# Substitutions in a minibinder against nucleoid-associated protein KGP29_04770

The target is nucleoid-associated protein KGP29_04770, from Pseudomonadota.

Target sequence: MDIKMLMRQAQEMQKKMQKIQEDLANQEFEGSSAGGMIKINITGAGLTKKIFIDPSLINKDEKEILEDLLIAAFNDAKKRADDGSSDTMRSATSGLQLPPGFKL

Starting binder sequence: SPSSVYILHLIVYEIFLLFLGFFRKVSAGGMSREERQAEKEKILASQRRGLEEARRAVADVPPERRRRRLRRIRRALEAWSEQMEEVVELD

Computed backbone of the complex, before any changes:
Amino acid sequence: MDIKMLMRQAQEMQKKMQKIQEDLANQEFEGSSAGGMIKINITGAGLTKKIFIDPSLINKDEKEILEDLLIAAFNDAKKRADDGSSDTMRSATSGLQLPPGFKL
Amino acid sequence: SPSSVYILHLIVYEIFLLFLGFFRKVSAGGMSREERQAEKEKILASQRRGLEEARRAVADVPPERRRRRLRRIRRALEAWSEQMEEVVELD
């Protein structure tokens, strides 16, 4: 077994894992509620990028309804982020398996 | 808060850096088989702790998805552990 070859393969794997981190951190996911009248965009890293609220929902007498719909939209965004990040991780996990030439 | 997948990636990446450090240390030379074995065992202990952290990170995930994610992480760690074994056995 060649240690230099193992090091090169490990460094290549490090590059793949770095790419996964960048993809997850930058990938945006949109959650919604109220039929799309609320839309929230978050990243896989949990950064909120955008909130859209249809003006028809802005009513001082119905503040609690708006709050509930926002919670629903954030939860939907989190679910979509988890699903999409899972797809990304699944693809990258297959790339982390030992290459045939690496197994002795 | 970050997704559970993002947290899992950070945990796995940290363990991978320890694995990479093992290969760098051995590749620098001058380690006996016993020293390589001892270094491998330190990294395996860190892997066990990392798996415990991963279980906590997916505690709120539905059980089927939780099992699948932990299985995928275990398979990656297992492949890396096999590589460390091969390096320990070098002449």

All structures and binding effects described here are computed, not measured.

## Candidate 1: V5Y and Y6Q

Both substitutions fall early in the binder's first helix, where V5 rests against target S85 and S86, and Y6 against target A25, G44 and A45. Predicted affinity decreases sharply, and the starting design remains the baseline.

The candidate cannot be placed reliably on the target, so there are no new contacts to interpret. Crowding by the larger residue at position 5 and loss of the ring at position 6 are both plausible causes.

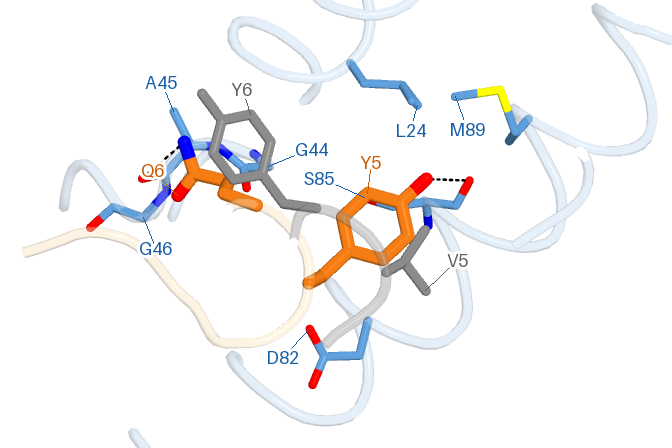
V5Y and Y6Q, with old side chains in gray, new ones in orange, and target residues including G44, A45 and S85 in blue. The close-ups each come from a single predicted structure, whose polar contacts are dashed; the discussion ignores those that don't recur across predictions.

## Candidate 2: F23I

Farther along the first helix, binder F23 touches target L6. Replacing it with isoleucine is predicted to boost binding greatly, and F23I enters the baseline.

The isoleucine meets target I3, L6 and M7, a nonpolar patch on one side of a helix. A compact, branched side chain probably fits among these residues more easily than a broad, rigid ring.

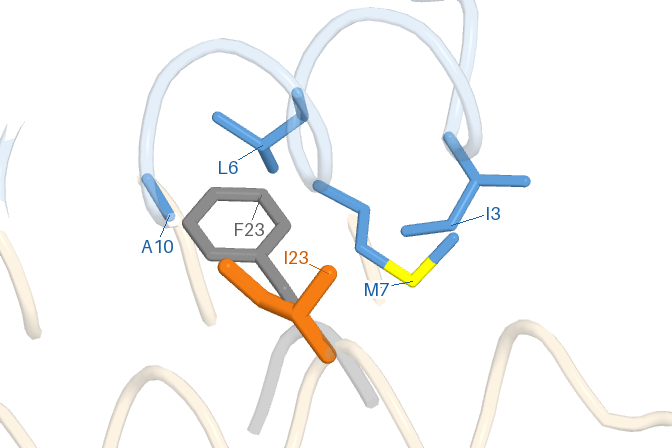
F23I beside target I3, L6, M7 and A10.

## Candidate 3: S4P and H9F

Binder S4, at the start of the first helix, hydrogen-bonds to target D82. Binder H9 lies among target M17, I20, Q21, L24 and M89 and hydrogen-bonds to the M17 backbone. The pair yields a predicted gain, and both substitutions are carried forward.

P4 now leans on target D82, which also gains a contact with binder S3 and a hydrogen bond from the backbone of binder V5. F9 keeps the histidine's neighbors without its hydrogen bond, while binder Y13 loses its bonds to target Q14 and Q18. Phenylalanine may better suit the largely nonpolar pocket, and proline may steady the helix's first turn, but their contributions cannot be separated.

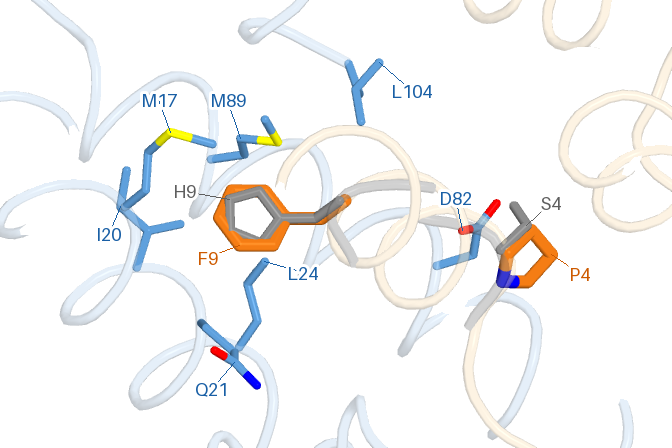
S4P and H9F with target M17, I20, Q21, L24, D82 and M89.

## Candidate 4: S27A

Binder S27, late in the first helix, contacts target M7. Alanine leaves predicted affinity essentially unchanged, so the baseline keeps serine.

A27 reaches target I3 as well as M7. The hydroxyl appears dispensable, and the added contact brings no evident benefit.

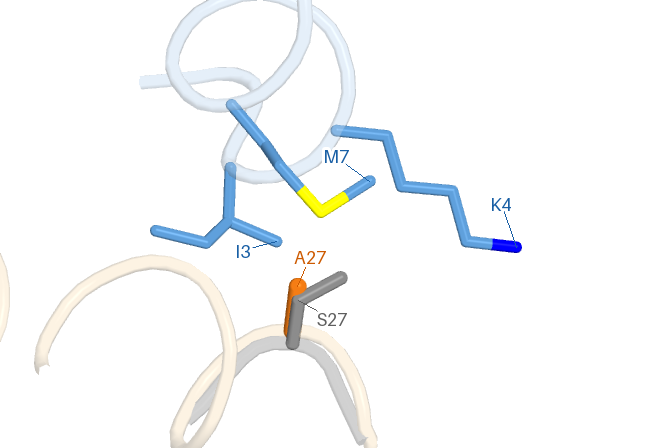
S27A near target I3, K4 and M7.

## Candidate 5: Y6R

In the baseline, binder Y6 covers target L24, A25, G44 and A45. With arginine in its place, the modelled interaction gets weaker, and tyrosine stays.

R6 retains only target A25 and A45. This uncharged surface, formed by a helix and a loop, probably suits a flat ring better than a flexible, charged chain.

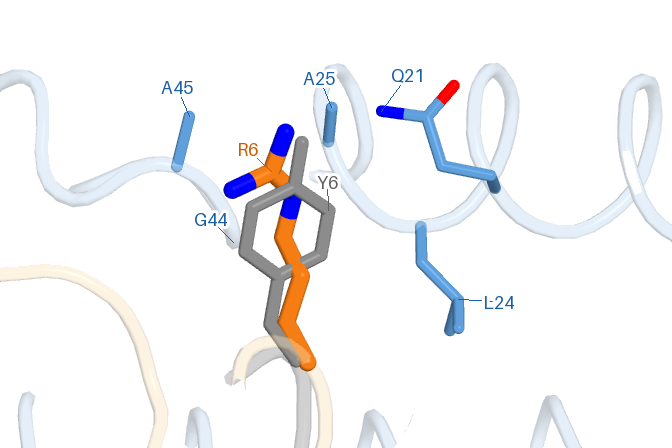
Y6R with target Q21, L24, A25, G44 and A45.

## Candidate 6: R65K and W80L

On the binder's third helix, R65 forms salt bridges with target D82 and D83, and W80 touches target F102. Together the substitutions are predicted to be advantageous, and both join the baseline.

K65 keeps only the bridge to target D83, and L80 still meets target F102. Binder S3 gains a hydrogen bond to target D82, while binder Y13 trades packing against target Q14 for a hydrogen bond and regains contact with Q18. The smaller side chains may let the interface settle differently, though neither can be credited alone.

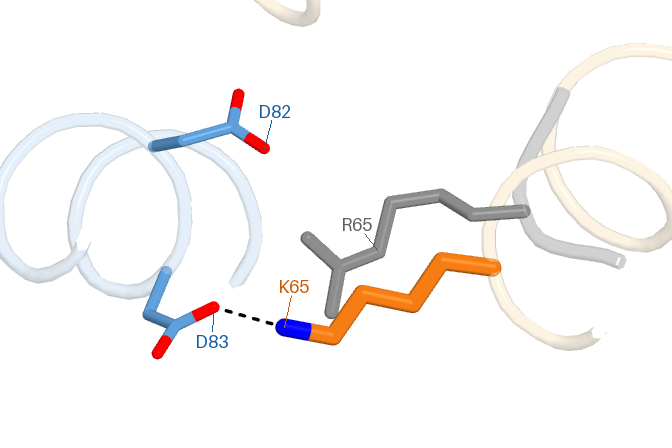
R65K beside target D82 and D83.

## Candidate 7: A76G and L90Q

Binder A76, in the third helix, only grazes target K103 and L104, while binder L90, in the tail, lies against target I3. The pair is predicted to be tolerated without benefit and is not adopted.

G76 brushes target F102, and Q90 hydrogen-bonds to the backbone of target M1. That bond may compensate for the lost nonpolar contact, or both positions may simply contribute little.

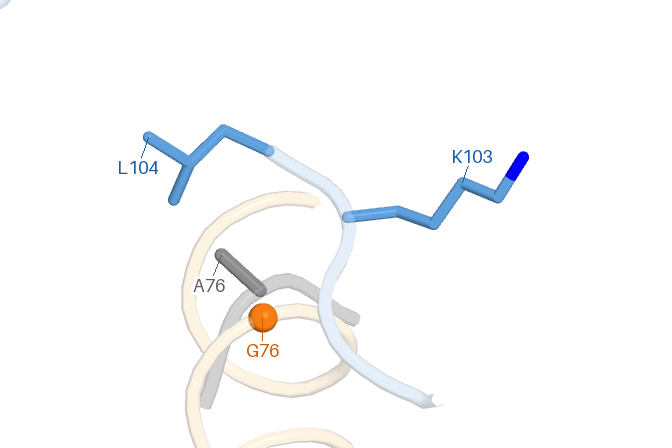
A76G near target K103 and L104.

## Candidate 8: F16I and Q83S

Binder F16, midway along the first helix, spans target A10, M13, Q14, M17 and F102. Binder Q83, in the third helix, makes only glancing contact with target M1, L6 and P100. The result is a predicted loss, and the baseline stands.

I16 no longer reaches target A10 or Q14, and S83 only skims target M1. Binder F19 picks up target L6 and A10, but binder S3 loses its bond to target D82 and binder L80 parts from target F102. Reduced coverage at position 16 is a plausible cause, although Q83S may share the responsibility.

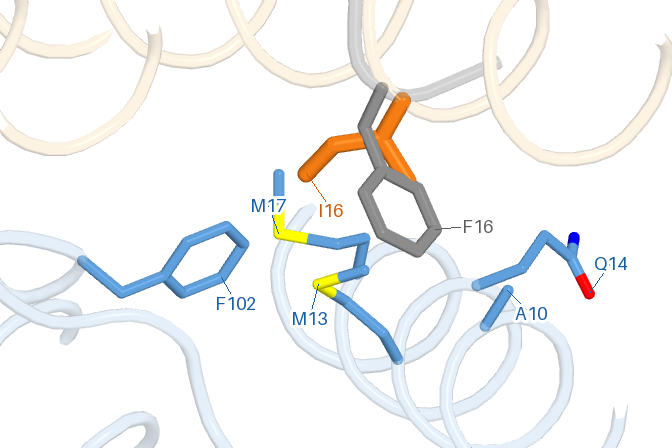
F16I among target A10, M13, Q14, M17 and F102.

## Candidate 9: R72Q

Binder R72, in the third helix, sits close to another positive charge, target R90. Predicted affinity holds steady with glutamine, and the baseline retains arginine.

Q72 contacts target G101 and L104 and hydrogen-bonds to the backbone of target K103. Why this brings no gain is unclear from the contacts. Solvent may already screen the repulsion between the arginines.

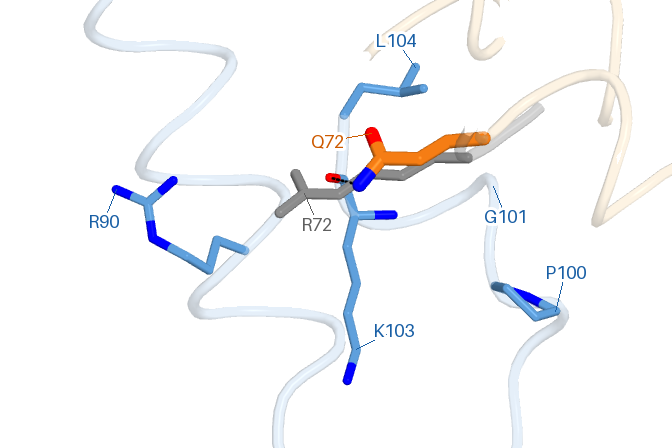
R72Q with target R90, G101, K103 and L104.

## Candidate 10: P2Y and Y6S

Binder P2, just before the first helix, touches target A45. Binder Y6 lies over target L24, A25, G44 and A45 and, in this baseline, hydrogen-bonds to target Q21. The combination is predicted to diminish binding severely and is set aside.

Y2 preserves the contact with target A45, but S6 scarcely reaches target G44 and S85. Binder S3 loses its hydrogen bonds to target G44 and D82, and binder F9 loses target L24. Together with the Y6R result, this suggests that the ring at position 6 helps seat this end of the binder, though harm from P2Y cannot be excluded.

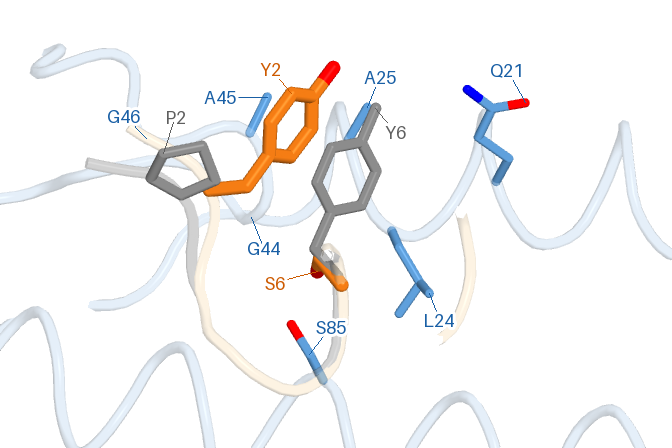
P2Y and Y6S with target Q21, L24, A25, G44, A45 and S85.

## Candidate 11: S27A

S27A recurs on a baseline that now includes K65 and L80, with binder S27 still against target M7. The modelled interaction is neither stronger nor weaker, and serine stays.

Alanine again adds a contact with target I3. Agreement across two backgrounds suggests that either small residue serves here.

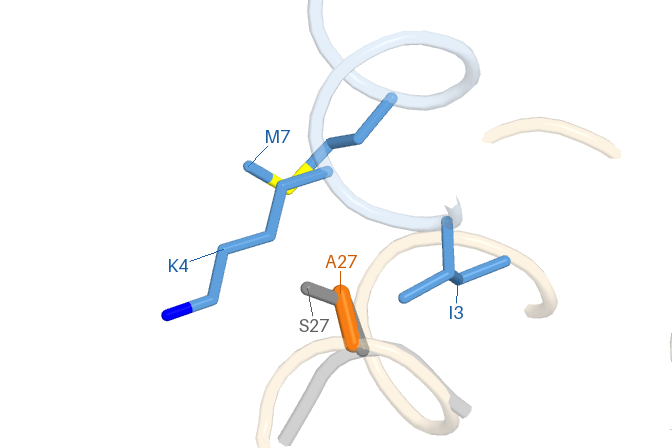
S27A alongside target I3, K4 and M7.

## Candidate 12: R75E

Binder R75, in the third helix, has no consistent partner on the target. Reversing its charge is predicted to be neutral, and the baseline is unchanged.

E75 lightly touches target P100, and binder V87 loses contact with target M1. Position 75 probably lies too far toward the rim for its charge to matter.

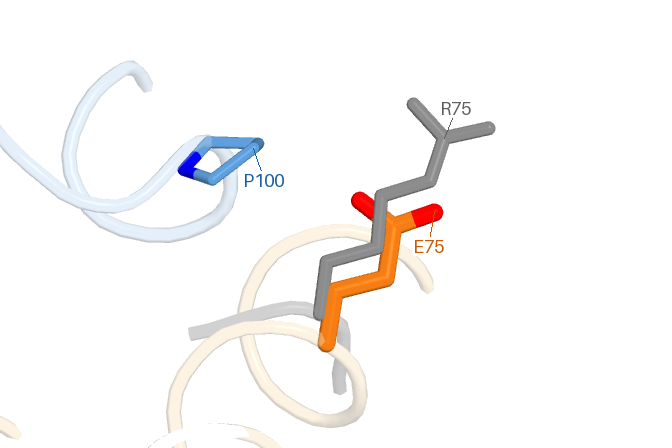
R75E near target P100.

## Candidate 13: F9L and R24K

Binder F9 occupies the pocket of target M17, I20, Q21, L24 and M89, while binder R24, later in the same helix, lies along target M7. Predicted affinity stays about level, so neither substitution is kept.

L9 retains target I20, Q21 and M89, and K24 still meets target M7. Binder Y6 and Y13 gain packing against target Q21 and Q14, respectively, while binder S27 loses target M7. Each replacement preserves its position's chemical character, and the neighbors' adjustments may offset leucine's shorter reach.

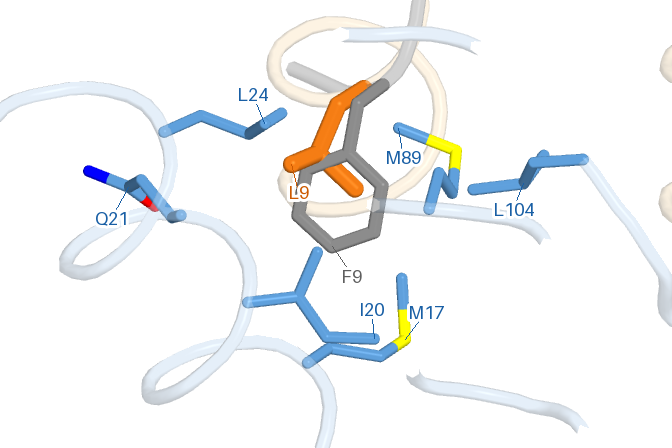
F9L among target M17, I20, Q21, L24 and M89.

## Candidate 14: I23L

Binder I23 nestles against target I3, L6 and M7. Leucine is predicted to be tolerated but no better, and isoleucine remains.

L23 holds target L6 and M7 but not I3, and binder R72 gains a contact with target L104. The large predicted gain from F23I therefore probably owes more to a smaller aliphatic shape than to reaching target I3.

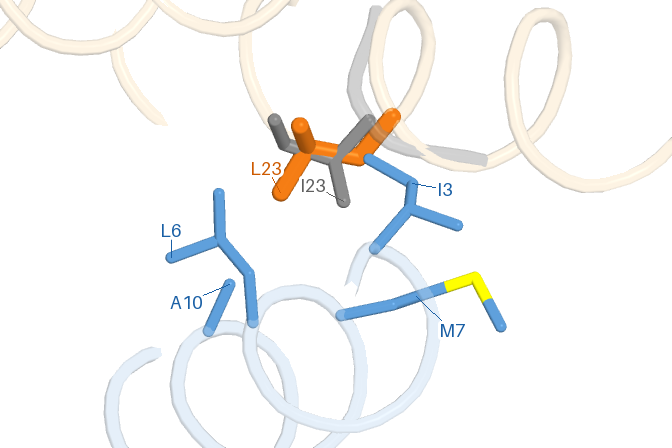
I23L beside target I3, L6, M7 and A10.

## Candidate 15: R24L

Here binder R24, which contacts target M7, becomes leucine. A large predicted loss follows, and the baseline keeps arginine.

No dependable bound arrangement emerges, so contacts cannot explain the loss. Since lysine is tolerated in candidate 13, the position may need a long, flexible side chain with a charged tip.

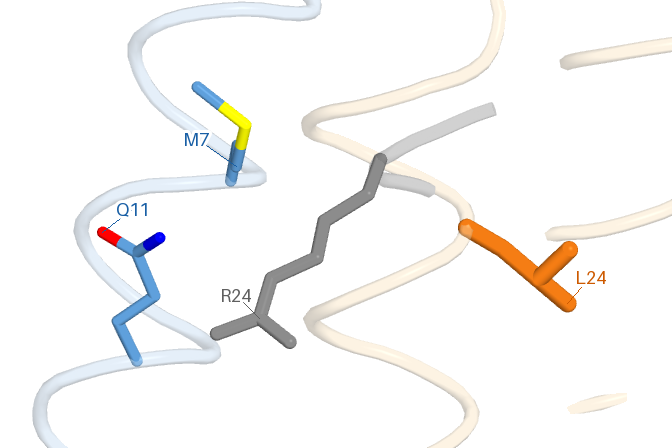
R24L, overlaid on the baseline's pose, with target M7 and Q11.

## Candidate 16: Q83L

Binder Q83 sits at the fringe of target M1, L6 and P100. With leucine, predicted affinity increases, and the substitution is retained.

L83 settles against target P99, as do binder F16 and F19, and binder R72 hydrogen-bonds to the backbone of target L104. Leucine probably completes a nonpolar cradle for the proline, helping to hold the target's C-terminal loop against the binder's first and third helices.

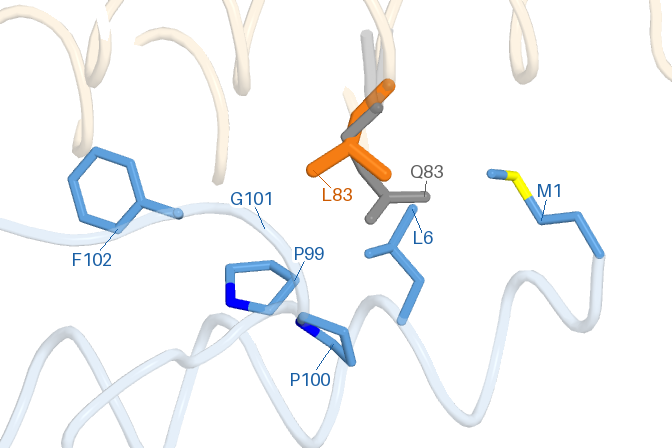
Q83L with target M1, L6, P99, P100 and F102.

## The resulting design

Candidate 16 ranks best overall. It carries S4P, H9F, F23I, R65K, W80L and Q83L, its interface is modelled with confidence, and it represents a large predicted gain over the start.

Final binder sequence: SPSPVYILFLIVYEIFLLFLGFIRKVSAGGMSREERQAEKEKILASQRRGLEEARRAVADVPPEKRRRRLRRIRRALEALSELMEEVVELD

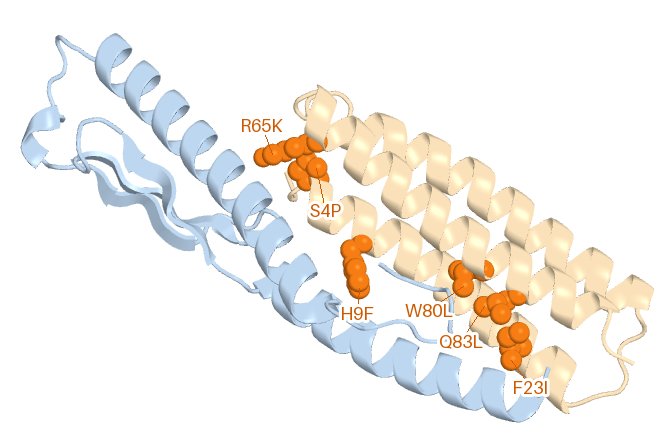
The whole final complex, with the target in pale blue, the binder in pale orange, and side chains that differ from the start as orange spheres.

## What the target wants from a binder

The predictions favor a long, mostly nonpolar face on the binder's first helix. Tyrosine suits position 6, against target L24, A25 and A45. Phenylalanine, or apparently leucine, suits position 9, near target I20 and M89. Position 16 probably benefits from a ring spanning the target's helix and F102. Position 23 favors isoleucine or leucine against target L6 and M7, and position 24 favors arginine or lysine.

On the third helix, the predictions favor leucine at position 83 against target P99, with nonpolar neighbors around target F102. The modelled polar anchors include salt bridges from binder K65 and R69 to target D83 and D82, respectively, and hydrogen bonds from binder S3 to target G44 and D82.

The predictions argue against arginine at binder position 6, phenylalanine at 23 and leucine at 24. Glutamine or serine at 6 and isoleucine at 16 are also suspect, although each appears only alongside another substitution. The changes tried at binder positions 27, 72, 75, 76 and 90 make little predicted difference, even when they add a contact.